# Shaping a minibinder against a DUF2007 domain protein

The starting design is a helical minibinder of 93 residues that lays its second and third helices against the target, a DUF2007 domain-containing protein from Desulforamulus.

Target sequence: MFCPKCKCEYREGFTVCADCKIQLVDELQEEIPQNKEYIQYVYIMSSLNPGEITFIKSILESENITYYIKGENNLYTPLTEPARVMVSKEQAELVKVLLREL

Starting design: NELVKIFYKFFKKLMNALSKIGYEDLKDMAKGVFKAFTKLLRKMKDREKQVKLIRKFMKNVRKALDKLLPDDDREDFEQAFREEDKYLKKLLN

Predicted structure:
């Protein structure tokens, strides 16, 4: 479940974003009217480590990168599916450079 | 270095908190993150950017823990995070 305003992912059992006090949604897919530009997201990396995801989020936010994390809640479940860092296509090359220096 | 010492102190508090709530698996994962973060901080040359990154990371860790912690445990973590953030703000001024 995701907050559409702050884009935070919540575990199952949550229905309202604690910070924004709005109802959570299943996906952060934007519905874009015809003839309008919309954000395309590109896959950057996957991680099974919630600490690494938190670290990456902090780097991206400090650089004002438009991003979201796909499947972040799965890191706390027995499913063992990795979270995926998705960033705007426009900023993808900048992000690849930032993360390569790590 | 002063910023690495501050981050290490925060990391120790995080490890203690994870132990208190029984998330031992997250402690092992956090060790790798600590090494990577410290390596990045040592490469950075702008102290203001270093402090801002550390503060952003602490805020995001706090948000993640707020989603997992019972209300009673949450206040203790919030106080610890506020104390470290207060010190980091002083380094900018």

Every structure and binding effect described here comes from computation, and none has been measured.

From helix 2, the binder's L26 and M29 rest on target P50, while its V33, A36, F37 and L40 gather around target F55. Binder K43 hydrogen-bonds to the backbone of target E101. From helix 3, the binder's L53, K56, F57, N60 and V61 follow the target helix from T54 to E61, and binder L68 meets target Y76. All swaps are in the binder, each made on the running best, which is at first the starting design.

## V33K and K67R

Do V33K and K67R reduce predicted binding to the target? Yes, they reduce it, and the starting design stays. V33 lies against target G51, E52 and F55, whereas K67 has no lasting contact. The variant cannot be placed reliably. A long, charged lysine may fit poorly where valine sits, but the two swaps cannot be separated.

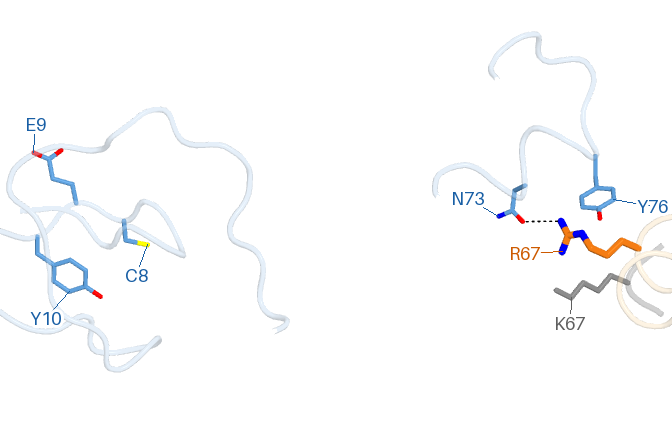
K67R near target Y10, N73 and Y76, with the old side chain gray, the new one orange and target residues blue. Here and below, any dashes link polar atoms that lie close in one sampled model; the text goes by what most predictions agree on, which may be fewer bonds.

## Y23F and L40N

With Y23F and L40N, would the binder be expected to hold the target more firmly? No, less firmly, so both are dropped. Y23 is in a loop without a regular target partner, but L40 touches target F55, I59 and L102. The new binding position is uncertain. Short, polar asparagine probably covers that greasy patch poorly, though Y23F may contribute.

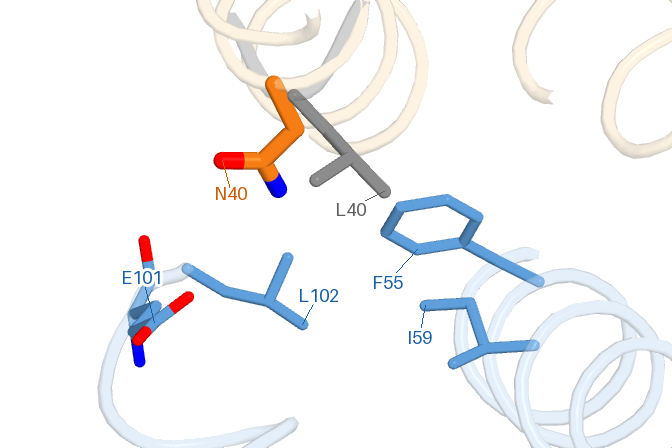
L40N, laid onto the earlier pose, with target F55, I59, E101 and L102.

## V61L and L68I

Does the design with V61L and L68I retain less predicted affinity than the running best? No, it holds more and becomes the running best. On helix 3, L61 only grazes target T54, which valine sat against, and I68 keeps leucine's contact with target Y76. Both positions stay hydrophobic, and the contacts do not explain the gain.

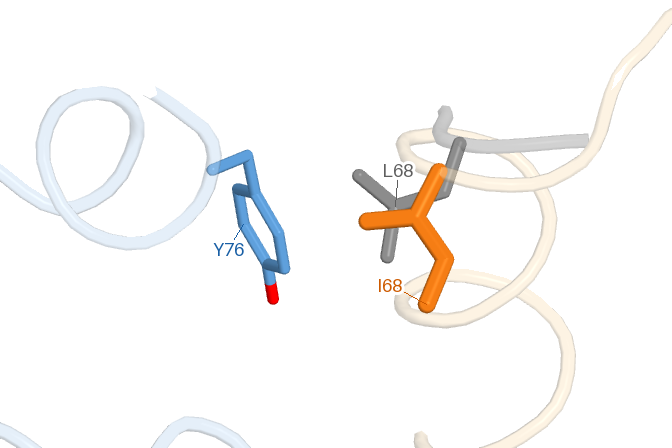
L68I beside target Y76, with the old binder laid onto the new pose.

## F57N and K59Y

Do F57N and K59Y disrupt the modelled association? Yes, and neither is kept. F57 spreads its ring over target T54, F55 and S58, while K59 has no consistent partner. No dependable arrangement emerges for the variant. Losing a large nonpolar surface in the middle of the interface is the likelier cause, although this pair cannot establish it.

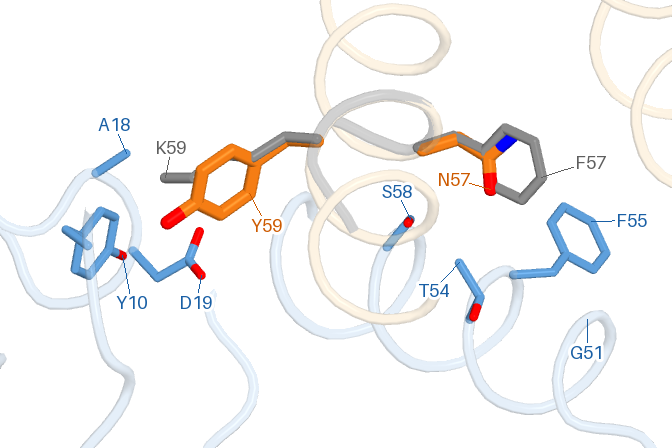
F57N and K59Y, laid onto the earlier pose, with target D19, T54, F55 and S58.

## F57Y

Does F57Y alone reduce predicted binding? Yes, so phenylalanine stays. Tyrosine touches the same target T54, F55 and S58, and the binder's R62 and K63 even pick up target D19, the arginine through a salt bridge. The contacts alone do not account for the loss, but the added hydroxyl may be costly to bury here.

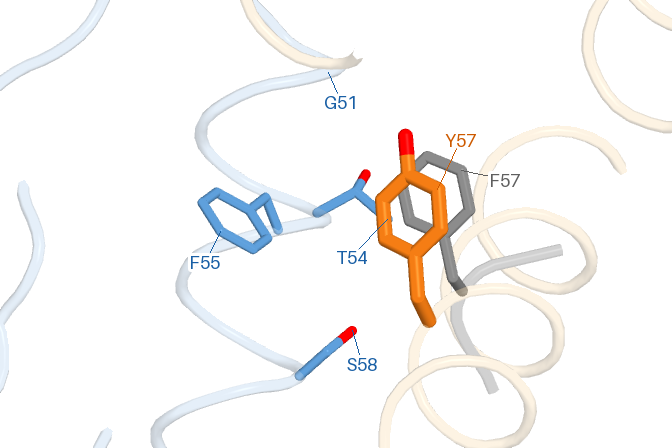
F57Y with target G51, T54, F55 and S58.

## K59T and R82M

Would K59T and R82M give a firmer predicted hold? No, it is about as firm as before, and the running best stands. Neither position 59 on helix 3 nor position 82 on helix 4 engages the target consistently, before or after. That is probably why removing two positive charges matters so little.

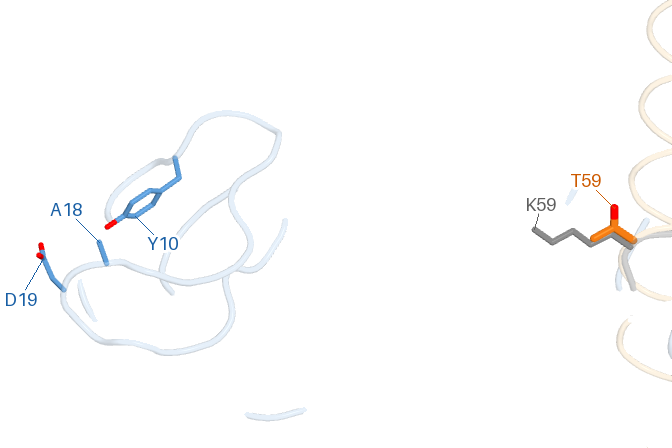
K59T with target Y10, A18 and D19.

## F57L and A64G

Does the design with F57L and A64G retain less computed affinity? Yes, it retains less and is set aside. Leucine keeps target T54 and S58 but misses F55. Alanine brushes target T54 and Y76, glycine only Y76. Binder L61 settles closer to target T54, while binder M29 loses a backbone hydrogen bond to target N49. The missing aromatic contact may be responsible, or glycine may loosen helix 3.

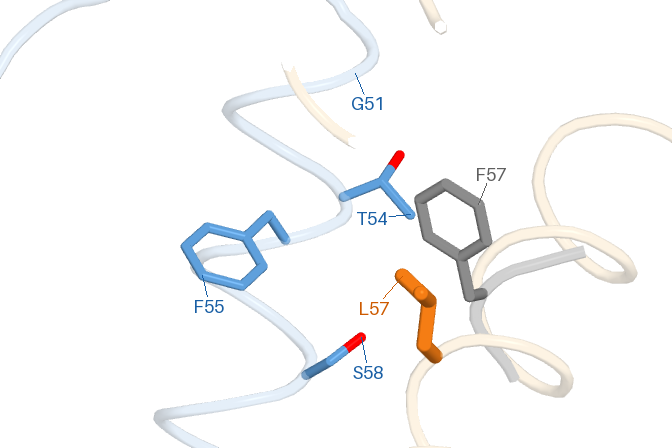
F57L with target G51, T54, F55 and S58.

## K43D, K59L and L61F

Do K43D, K59L and L61F disrupt the predicted association? Yes, and all three are discarded. Beforehand, K43 bonds to the backbone of target E101, L61 skims target T54 and K59 is unengaged. Afterwards the pose is in doubt. Aspartate cannot donate lysine's hydrogen bond and brings negative charge toward a glutamate, while phenylalanine may crowd position 61. Either could hurt.

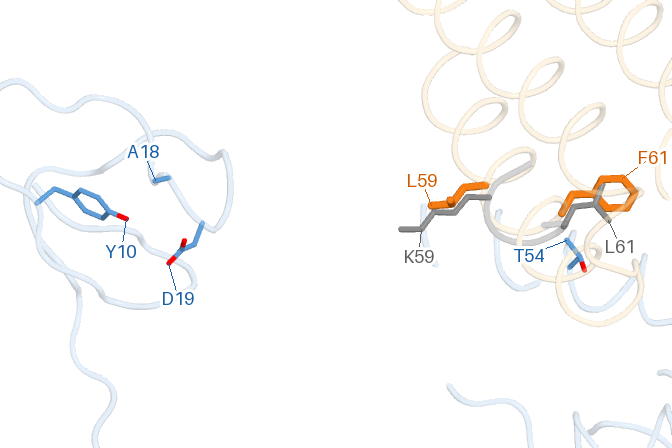
L61F and K59L with target Y10, A18, D19 and T54.

## M29I and I68R

Do M29I and I68R reduce predicted binding? Yes, sharply, so the running best is unchanged. M29 lies along target N49 and P50, with a backbone hydrogen bond to N49, and I68 leans on target Y76. The variant finds no convincing placement. One swap puts a stiffer, branched side chain on helix 2 and the other charges a nonpolar contact on helix 3, so both ends of the contact may suffer.

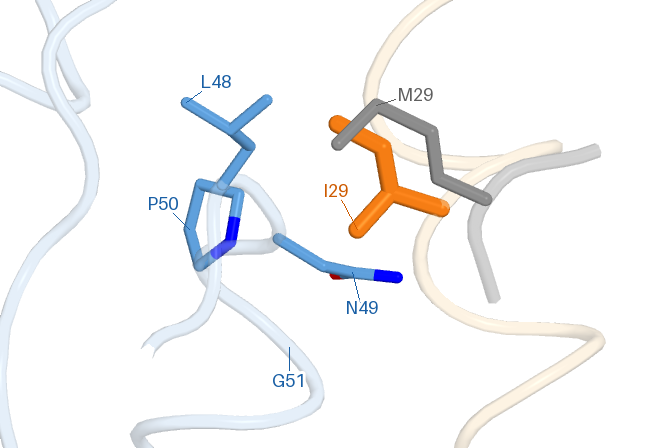
M29I with target L48, N49, P50 and G51.

## A36L

With A36L, would the modelled binder hold on more firmly? No, about as firmly as before, and alanine stays. Leucine meets target F55 just as alanine does, but binder V33, a helical turn away, loses that ring. The extra bulk seems to trade one contact for another.

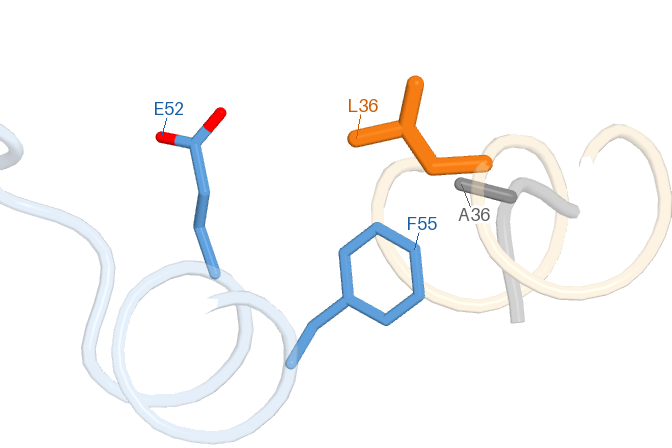
A36L with target E52 and F55.

## K43P, L53V and L61K

Does the design with K43P, L53V and L61K retain less predicted affinity? Yes, much less, and it goes no further. The original side chains reach the backbone of target E101, target S58 and, lightly, target T54, respectively. The variant's contacts cannot be read with confidence. Proline can distort a helix, valine shortens the reach and lysine adds charge at a nonpolar position, but no single cause is isolated.

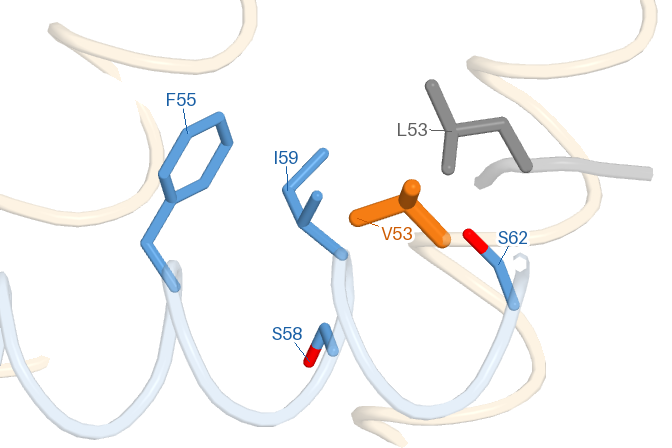
L53V with target F55, S58, I59 and S62.

## K56L

Does K56L disrupt the modelled association? No, it promotes it, giving a new running best. Like lysine, leucine lies against target S58, E61 and S62, and a backbone hydrogen bond now links it to S58. Binder F57 gains a similar bond, binder K59 forms a salt bridge with target E61, and binder N60 reaches target K57, although binder K43 lets go of target E101. Leucine may seat helix 3 more snugly while its lysine neighbour takes up the acidic side chain.

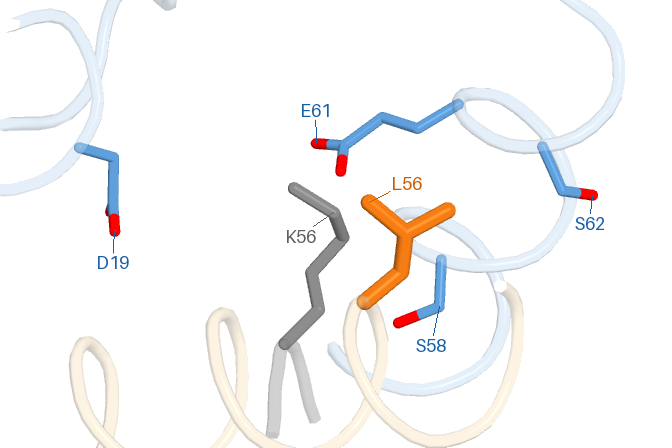
K56L with target D19, S58, E61 and S62.

## K52M and L56Y

Do K52M and L56Y reduce predicted binding? No, binding holds about level, and the running best remains. Methionine gives up lysine's faint touch on target S62. Tyrosine preserves leucine's contacts with target S58, E61 and S62, including the backbone hydrogen bond, which suggests that position 56 has room for a ring.

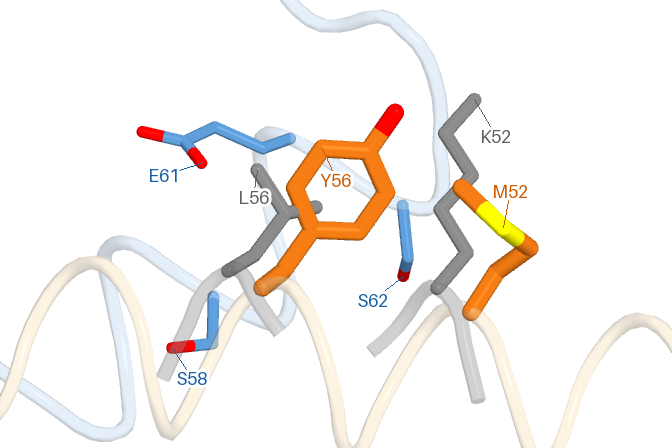
L56Y and K52M with target S58, E61 and S62.

## L56M and R74M

Would L56M and R74M make the predicted hold firmer? No, far less firm, so neither is kept. M56 retains target S58 and E61 but loses S62 and the backbone hydrogen bond. On helix 4, M74 loses arginine's slight contact with target F14, while on helix 3 binder L53 gains target I59. Flexible methionine may seat helix 3 less well than leucine or tyrosine, but these modest shifts do not fully explain so large a drop.

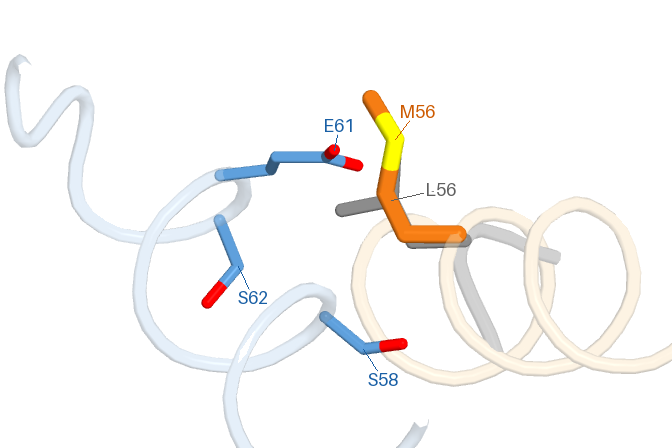
L56M with target S58, E61 and S62.

## F37M and K67H

Does the design with F37M and K67H retain less computed affinity? No, it holds more and takes over as the running best. M37 keeps phenylalanine's contact with target F55. By this stage K67 touches target E9 and Y76, forms a salt bridge with E72 and hydrogen-bonds to N73. Histidine keeps only Y76, adding target Y10 and a backbone hydrogen bond with target R11.

Elsewhere, binder K43 regains target E101, binder L53 reaches target I59 and binder V33 leaves target E52. A small ring may suit the two tyrosines, or methionine may mould better around F55; the credit cannot be divided.

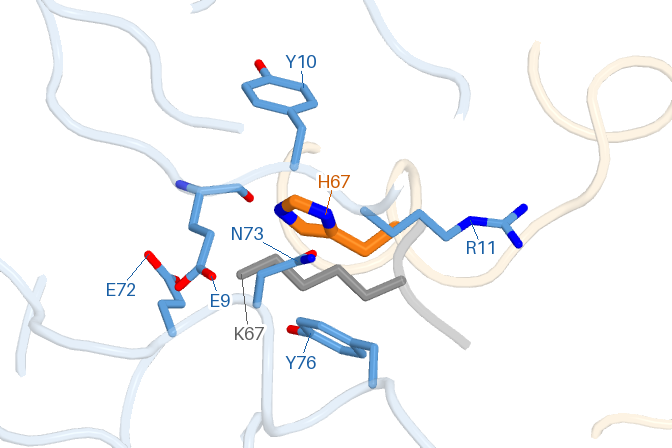
K67H with target E9, Y10, R11, E72, N73 and Y76.

## K39R, L40R and K43R

Do K39R, L40R and K43R disrupt the predicted association? No, they promote it, and all three are carried forward. R39 just reaches target L102, which lysine did not, and R43 keeps the bond to the backbone of target E101. R40 gives up target F55, retains I59 and L102, and adds a salt bridge to target E63. Unlike asparagine, arginine has a long carbon stem that can cover a nonpolar patch and deliver a charge beyond it. That is a plausible source of the gain, though the swaps are not tested separately.

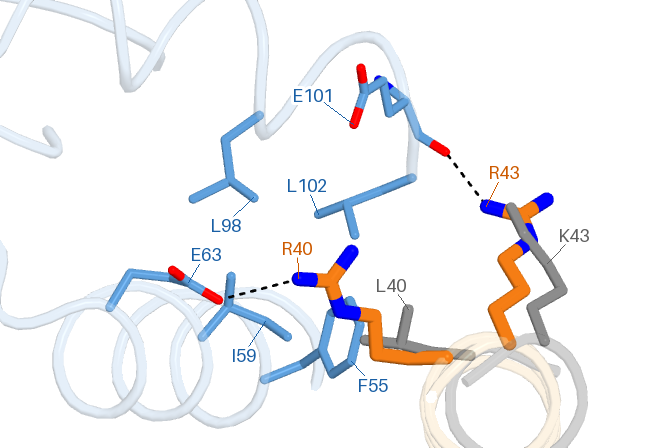
L40R and K43R with target F55, I59, E63, E101 and L102.

## The final design

This last design is the best overall. It carries F37M, K39R, L40R, K43R, K56L, V61L, K67H and L68I, and is predicted to bind far better than the start, with a confidently modelled interface.

Final sequence: NELVKIFYKFFKKLMNALSKIGYEDLKDMAKGVFKAMTRRLRRMKDREKQVKLIRLFMKNLRKALDHILPDDDREDFEQAFREEDKYLKKLLN

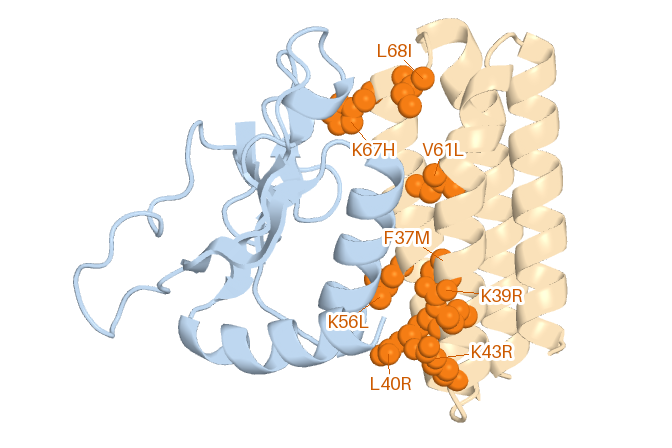
The final complex, with the target pale blue, the binder pale orange and side chains that differ from the start as orange spheres.

## What the target wants

The predictions favor nonpolar cover for the target surface from P50 to I59, supplied by the binder's M29, V33, A36, M37, L53 and F57. Phenylalanine is preferred at 57, where every design with a replacement fares worse. Leucine suits binder position 56, with tyrosine apparently tolerated, and binder N60 provides hydrogen bonds to target S58 and E61. At one end, the binder's H67 and I68 lie against target Y76.

Around this core, the predictions favor long, positive side chains: binder R40 for target E63, R43 for the backbone of target E101, K59 for target E61 and K63 for target D19.

Extra bulk at binder position 36 brings no predicted gain. The designs also argue against positive charge at 33, 61 or 68, a short polar residue at 40, aspartate or proline at 43, isoleucine at 29 and methionine at 56, though each of these warnings comes from a design with more than one swap.